The target was an NADPH-dependent FMN reductase from Methanoplanus.

Target sequence: MKVTGFVGSPRKNGNTAALVFKVLEGAEKAGAETELVYLCDYDFKDCQGCMHCKSSDSCRLEDGMQELYDKIRFSDAIVFGTPVYFSQMSGLMKNFIDRMYALIDREYNSRIDAGIKYSVVMTQGNPNRAAFRDITKTFDFAMHFFEGVNSGWVVAGGLAKPKDVLEQEDILDEAFETGIKLAGQNNSEETGI

Starting nanobody, numbered sequentially along the chain: QVKLEESGGGSVQAGGSLRLSCAASGHIYSDGIMGWFRQVPGKEREGVARIHLLLGVTWYADSVRDRFTISQDNAKNTVYLQMNSLKLEDTAIYYCTLNQSGIIGGEEAWKVWGQGTQVTVSS

Computed backbone of the complex, before any changes:
Amino acid sequence: MKVTGFVGSPRKNGNTAALVFKVLEGAEKAGAETELVYLCDYDFKDCQGCMHCKSSDSCRLEDGMQELYDKIRFSDAIVFGTPVYFSQMSGLMKNFIDRMYALIDREYNSRIDAGIKYSVVMTQGNPNRAAFRDITKTFDFAMHFFEGVNSGWVVAGGLAKPKDVLEQEDILDEAFETGIKLAGQNNSEETGI
Amino acid sequence: QVKLEESGGGSVQAGGSLRLSCAASGHIYSDGIMGWFRQVPGKEREGVARIHLLLGVTWYADSVRDRFTISQDNAKNTVYLQMNSLKLEDTAIYYCTLNQSGIIGGEEAWKVWGQGTQVTVSS
């Protein structure tokens, strides 16, 4: 089983990456192979709206997203990690989500295995963890096209500086447990049953 | 070529403390993971603690949680394992290890190992 975390923050040593990595540690505890992927390491354009992916089998843009499509295809579960920028997910994460439209064919069927599990990690300055909850609905709507299974989300608030999340032990524990649940579809009976 | 140098092992009475050090030299990625495994003769190695060098995220085995603390000095490419409230079952050879693959799971994750340092806890 493979779990891939996609970090939509340009700050590779920041709170989003740390929290996503903690989710991946939980998944590893449950027996998954994990990978942390920084979207900012890939040079890829916005979706061009050309609809080429609906008349053929793939996106026509020859950029860094082609490698990211492979990482999605070979994952059994994924973690989306984004800071809250200006009350929304980051532009980098949104760009990534937009390009996933190429994974849906012209009849709106998934080009990846149905029922992929996912989790959402959000980091924000606002201490009210519910302030931007509606962002998770955007992920849920997009993942609906892949019959995706939401395995939870983790929101860390009150963050000002890189690595502030490391001081929030309760949130780190929540992230770790989310990772266990994300990877543990076969393990639920072993951990309590 | 990466080399790991361990120090700080030895003998101590139960309830005592030891501090292990592991200095890494060579081509070290800033986003690598360093950690400690231990092995009792005749048993498989078990993970003890690890730290992500860039992110500072730590992990501990349940058997050592709250007694052991891993920390780093990035300027020296060195990690430390502070072992407090030592128990007889902590007696083992402790190995420092480095993972620069970015993959945590599987046998291939940990390819660089120190020579090991003996920790012996007596009553």
């Amino acid at each position: 089983m493979k779990v891939t975390g996609f970090v939509g923050s340009p700050r590779k040593n920041g709170n989003t990456a740390a929290l996503v990595f903690k989710v991946l540690e939980g998944a590893e505890k449950a027996g998954a192979e994990t990978e942390l992927v920084y979207l900012c390491d890939y040079d890829f354009k916005d979706c061009q709206g050309c609809m080429h992916c609906k008349s053929s089998d793939s996106c026509r843009l020859e950029d860094g997203m082609q490698e990211l499509y492979d990482k999605i295809r070979f994952s059994d579960a994924i973690v989306f990690g984004t800071p809250v920028y200006f009350s929304q997910m980051s532009g980098l994460m949104k760009n990534f989500i937009d390009r996933m439209y190429a994974l849906i064919d012209r009849e709106y069927n998934s080009r990846i295995d149905a029922g992929i599990k996912y989790s959402v990690v959000m980091t924000q300055g606002n201490p009210n963890r519910a302030a931007f909850r509606d962002i998770t609905k955007t992920f849920d709507f997009a993942m609906h096209f892949f019959e995706g299974v939401n395995s939870g989300w983790v929101v860390a608030g009150g963050l000002a500086k890189p690595k502030d999340v490391l001081e929030q032990e309760d949130i780190l524990d929540e992230a770790f447990e989310t990772g266990i649940k994300l990877a543990g579809q076969n393990n639920s009976e072993e951990t309590g049953i | 070529q990466v080399k790991l140098e361990e120090s700080g092992g030895g003998s101590v009475q139960a309830g005592g403390s030891l501090r292990l050090s592991c200095a890494a030299s060579g081509h070290i990625y800033s986003d690598g993971i360093m950690g400690w495994f231990r092995q009792v003769p005749g048993k498989e190695r078990e993970g003890v603690a690890r730290i992500h060098l860039l992110l500072g995220v730590t992990w501990y085995a349940d058997s050592v949680r709250d007694r052991f603390t891993i920390s780093q000095d990035n300027a020296k490419n060195t990690v430390y394992l502070q072992m407090n409230s030592l128990k007889l079952e902590d007696t083992a050879i402790y190995y420092c290890t480095l993972n620069q693959s970015g993959i945590i799971g599987g046998e291939e994750a940990w390819k660089v190992w120190g020579q090991g340092t003996q920790v012996t806890v007596s009553s």

All structures here were computed, and the effect of each edit was judged from those predictions rather than measured.

## Variant 1: position 55

The first edit was L to N at position 55, in the binder's CDR2, where the leucine lay against target residues N13, A17, A18 and F21. It was predicted to be strongly deleterious, and the starting design remained the template. No reliable binding arrangement emerged. Asparagine resembles leucine in outline, but its polar amide was probably a poor partner for alanine methyl groups and an aromatic ring.

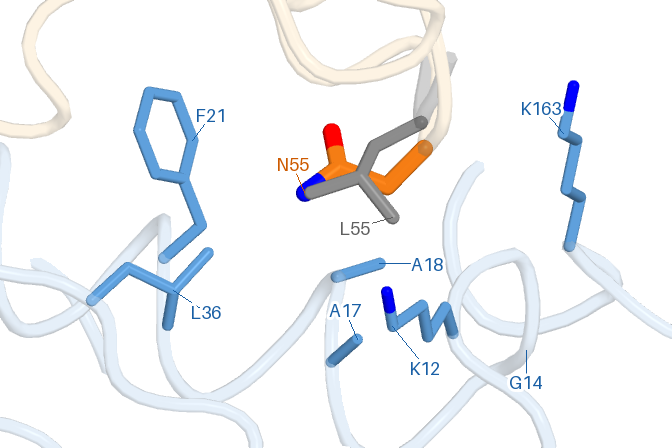
L to N at position 55, with the old side chain gray, the new one orange, and target residues including A17, A18 and F21 blue. Only one of the repeated predictions is pictured each time, with dashes for its possible hydrogen bonds; the discussion ignores those that don't recur across predictions.

## Variant 2: position 106

In CDR3, the edit G to N at position 106 replaced a glycine that had no consistent contact with the target. The prediction was neutral, so the template was kept. The asparagine found no lasting partner either, which may explain the indifference.

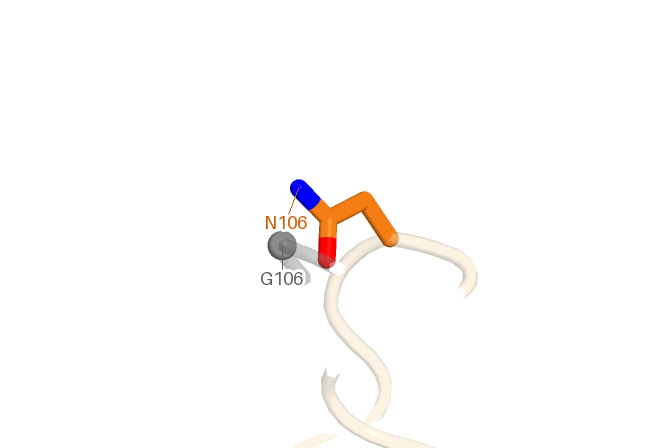
G to N at position 106, with the old binder overlaid on the new pose and no target residue near enough to draw.

## Variant 3: position 102

The CDR3 edit G to A at position 102 added a methyl group where the glycine only grazed the target strand at T34, E35 and L36. It was expected neither to help nor to hurt, and was not retained. The alanine rested against E35 and formed a main-chain hydrogen bond with L36, while binder I104 reached target L24. Why these additions brought no advantage was unclear.

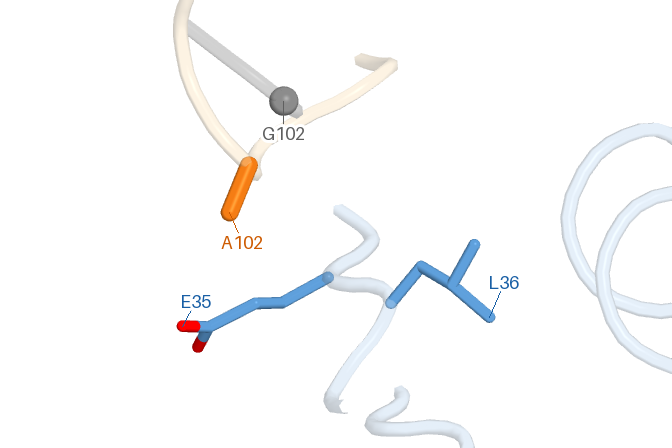
G to A at position 102, beside target E35 and L36.

## Variant 4: positions 102 and 105

Two CDR3 edits came together: G to S at position 102 and G to F at position 105. The first glycine brushed target T34, E35 and L36, and the second brushed E28 and E33. The pair was expected to hurt and was dropped. The binder could not be placed with confidence. A bulky ring may have crowded the loop, or losing both glycines may have restricted its backbone, but neither edit could be blamed alone.

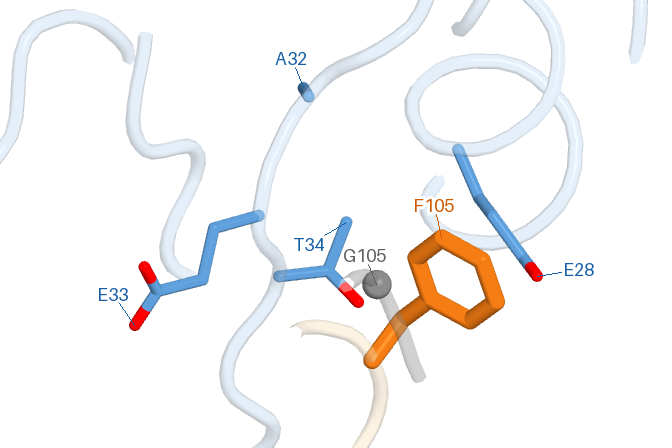
G to F at position 105, near target E28, A32, E33 and T34.

## Variant 5: position 55

With L to F at position 55, an aromatic ring replaced the leucine touching target N13, A17, A18 and F21. A large loss was predicted, and the template stood. The model offered no dependable complex. Phenylalanine is hydrophobic too, so the likely difficulty was fitting a larger, flat side chain into this space.

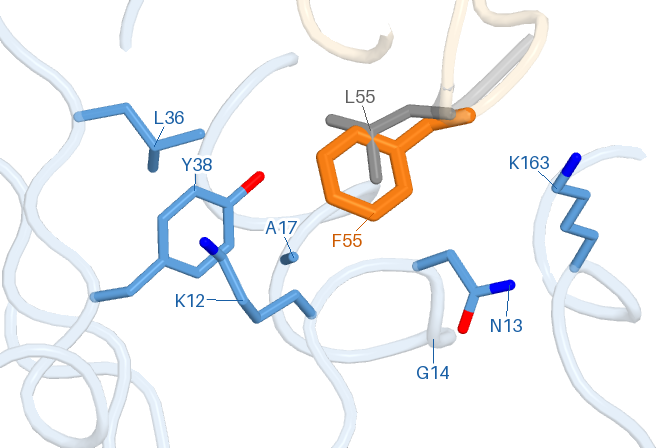
L to F at position 55, overlaid on the earlier design's pose, near target N13, A17, L36 and Y38.

## Variant 6: position 55

The edit L to V at position 55 shortened the side chain seated against target N13, A17, A18 and F21. This was expected to hurt badly, and leucine stayed. The binder's placement became uncertain. Valine branches next to the backbone and may have been too short to reach the surface that leucine covered.

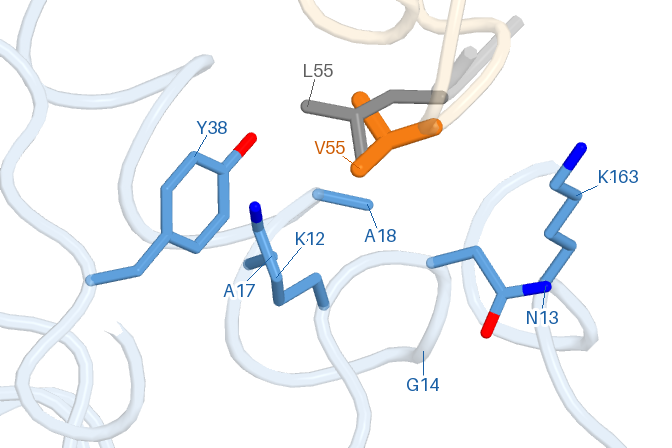
L to V at position 55, near target N13, A17 and A18.

## Variant 7: position 103

In CDR3, I to L at position 103 moved the branch point of a side chain resting on target E33. The edit was predicted to be neutral and was not carried forward. Leucine kept the E33 contact, and binder I104 gained one with target L24. Either aliphatic isomer seemed able to lie along the glutamate.

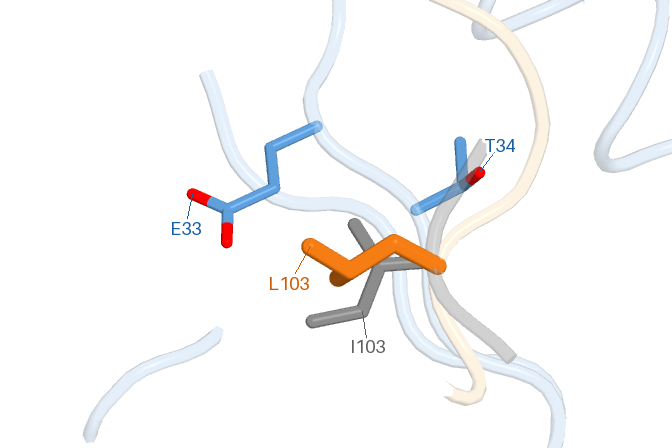
I to L at position 103, beside target E33 and T34.

## Variant 8: positions 54 and 58

This variant combined L to H at position 54 with T to Y at position 58, both in CDR2. L54 had leaned on target K12 and N13 and made a backbone hydrogen bond to K163; T58 had made one to K22. Together the edits were predicted to be highly deleterious, and both were discarded. No trustworthy pose was found. The new rings may have disturbed the loop that presented L55, though their separate effects remained unknown.

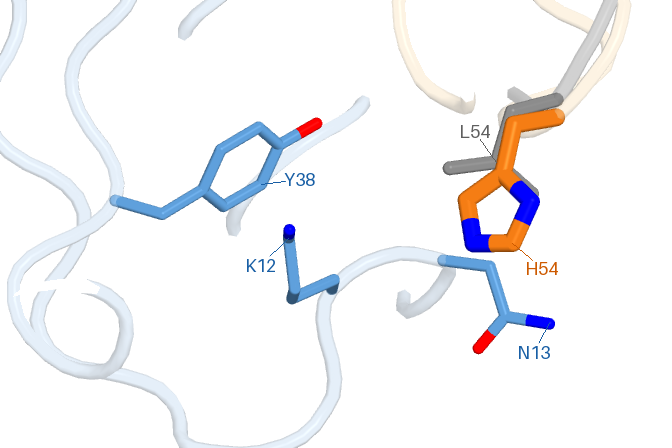
L to H at position 54, near target K12, N13 and Y38.

## Variant 9: position 55

The edit L to D at position 55 put a negative charge in place of the leucine contacting target N13, A17, A18 and F21. It was expected to hurt severely, leaving the template unchanged. The modelled complex was unreliable. Stripping water from a carboxylate is costly, and this largely nonpolar patch probably offered little in return.

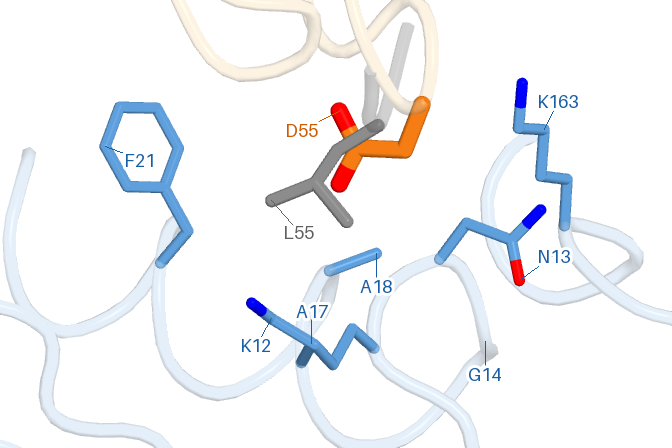
L to D at position 55, overlaid on the earlier design's pose, near target K12, A17, A18 and F21.

## Variant 10: position 55

With L to I at position 55, the residue lying on target N13, A17, A18 and F21 gave way to its isomer. The prediction was strongly deleterious, so leucine was retained. Again no convincing arrangement appeared. Since isoleucine matches leucine in size and hydrophobicity, the substitutions here collectively suggested a need for both a nonpolar surface and leucine's particular branching.

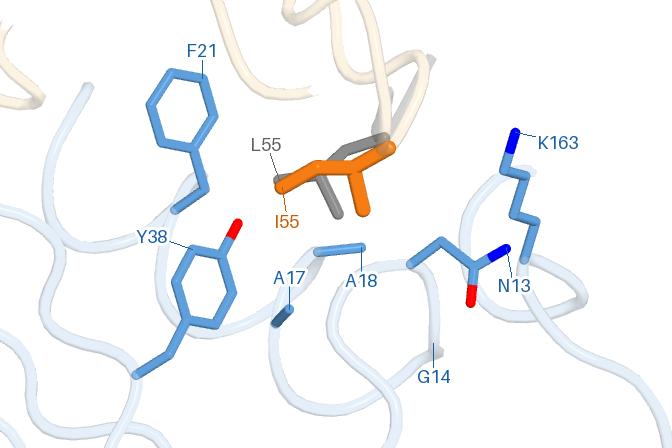
L to I at position 55, near target N13, A17, A18 and F21.

## Variant 11: positions 104 and 106

Two CDR3 edits were paired: I to L at position 104 and G to N at position 106. I104 had touched target F21 and E28, whereas G106 had no regular partner. The combination was predicted to be highly beneficial and became the template.

L104 preserved both contacts and added a main-chain hydrogen bond with target T34. N106 now lay against E33 and hydrogen-bonded to it. Because the asparagine alone had been neutral in variant 2, the gain appeared to require the leucine, whose branching farther from the backbone may have let the loop settle against the target strand. Leucine was never tried alone, so its effect without N106 was unknown.

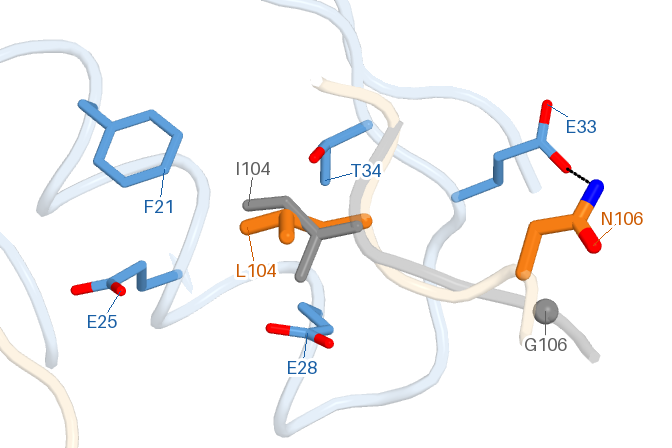
I to L at position 104 and G to N at position 106, with target F21, E25, E28, E33 and T34.

## Variant 12: position 106

The edit N to H at position 106 replaced the amide that touched and hydrogen-bonded to target E33. It was expected to hurt, and asparagine stayed. Histidine only skimmed E33, and the hydrogen bond disappeared. In this template, the compact amide seemed better placed than a ring to donate to the carboxylate.

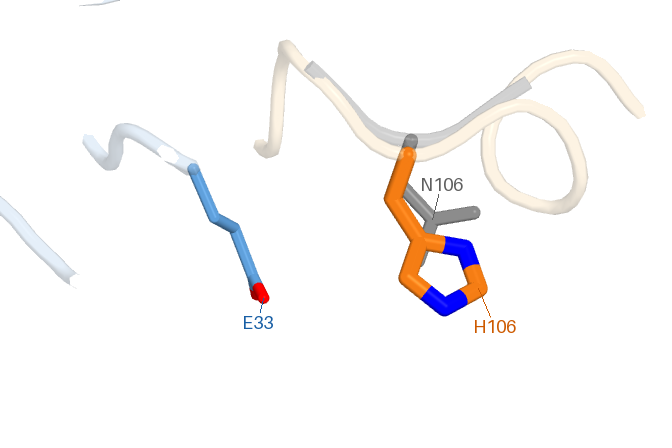
N to H at position 106, beside target E33.

## Variant 13: position 102

The CDR3 edit G to N at position 102 replaced a glycine that, in the current template, made only glancing contact with target T34. It was predicted to be beneficial, and this variant became the template.

N102 formed a main-chain hydrogen bond with target L36 and nestled against that residue. Binder I103 gained contact with E35, although T58 lost its backbone bond to K22. Alanine had made the same L36 bond without benefit, so the added packing may have mattered, as may the different template in which asparagine was tried.

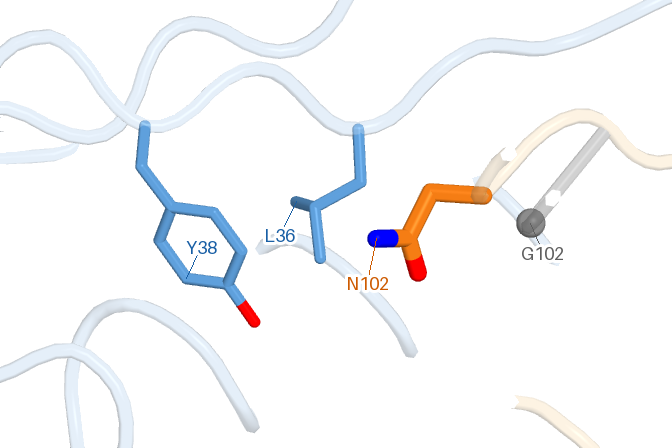
G to N at position 102, near target L36 and Y38.

## Variant 14: position 103

With I to F at position 103, a ring replaced the aliphatic side chain spanning target E33 and E35. The edit was expected to hurt greatly and was not kept. F103 touched E35 but no longer E33, and binder N106 also lost its packing against E33, although the bond from T58 to target K22 returned. As leucine had been tolerated earlier, the ring's bulk probably unsettled the fit around E33.

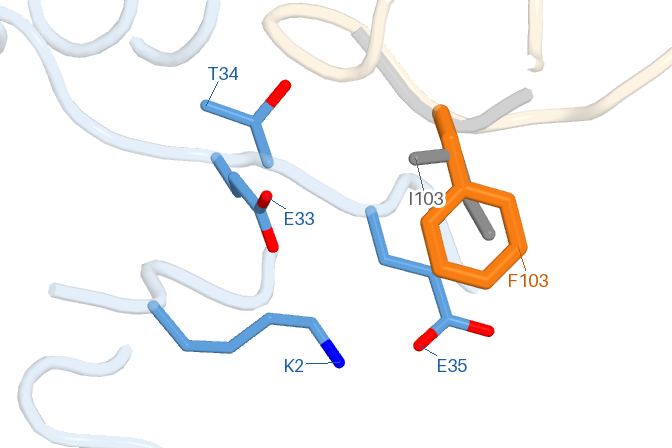
I to F at position 103, near target K2, E33, T34 and E35.

## Variant 15: position 59

In CDR2, W to Y at position 59 exchanged a tryptophan that scarcely reached target E25. This was expected to help, and the edit was adopted. Tyrosine settled against E25 and F176, and binder T58 recovered its backbone hydrogen bond to K22. The smaller ring may have fitted more closely against these helical residues.

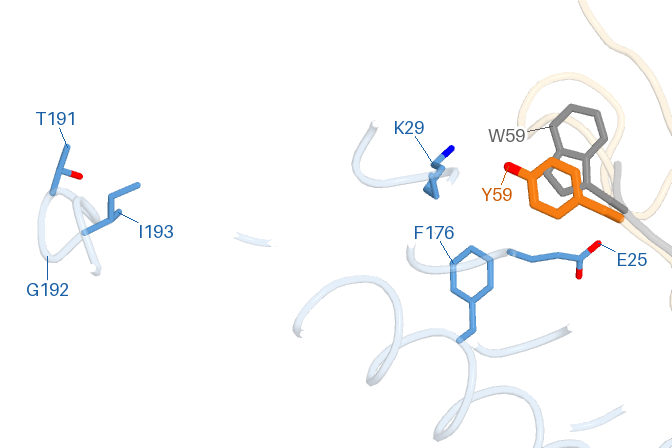
W to Y at position 59, with nearby target residues including E25, K29 and F176.

## The resulting design

Variant 15 was the best design overall, with a confidently modelled interface and a large predicted gain over the start. It carried W to Y at position 59, G to N at position 102, I to L at position 104 and G to N at position 106.

Its sequence was: QVKLEESGGGSVQAGGSLRLSCAASGHIYSDGIMGWFRQVPGKEREGVARIHLLLGVTYYADSVRDRFTISQDNAKNTVYLQMNSLKLEDTAIYYCTLNQSNILGNEEAWKVWGQGTQVTVSS

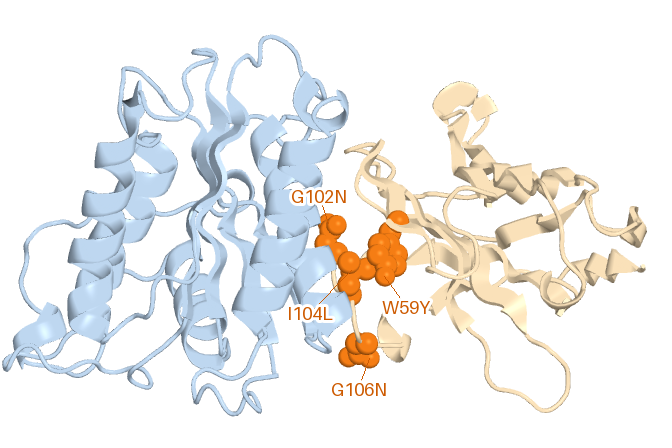
The whole final complex, with the target pale blue, the binder pale orange and the changed side chains as orange spheres.

The predictions favored nonpolar cover for the target helix bearing A17, A18 and F21. Binder I33, H52, L55, V57 and L104 gathered around F21, and position 55 accepted only leucine among the residues tried. Tyrosine was preferred to tryptophan at position 59, against target E25 and F176. Modelled salt bridges joined binder R50 to target E25 and E28, binder D31 to target K12, and binder D62 to target K29, though edits never probed them.

Along the target strand from E33 to L36, the predictions favored main-chain hydrogen bonds from binder N102 and L104, an aliphatic side chain at position 103, and asparagine at position 106 to engage E33 when L104 was present. They argued against polar, aromatic or beta-branched replacements for L55, phenylalanine at position 103 and histidine at position 106, as well as the pairings of H54 with Y58 and S102 with F105.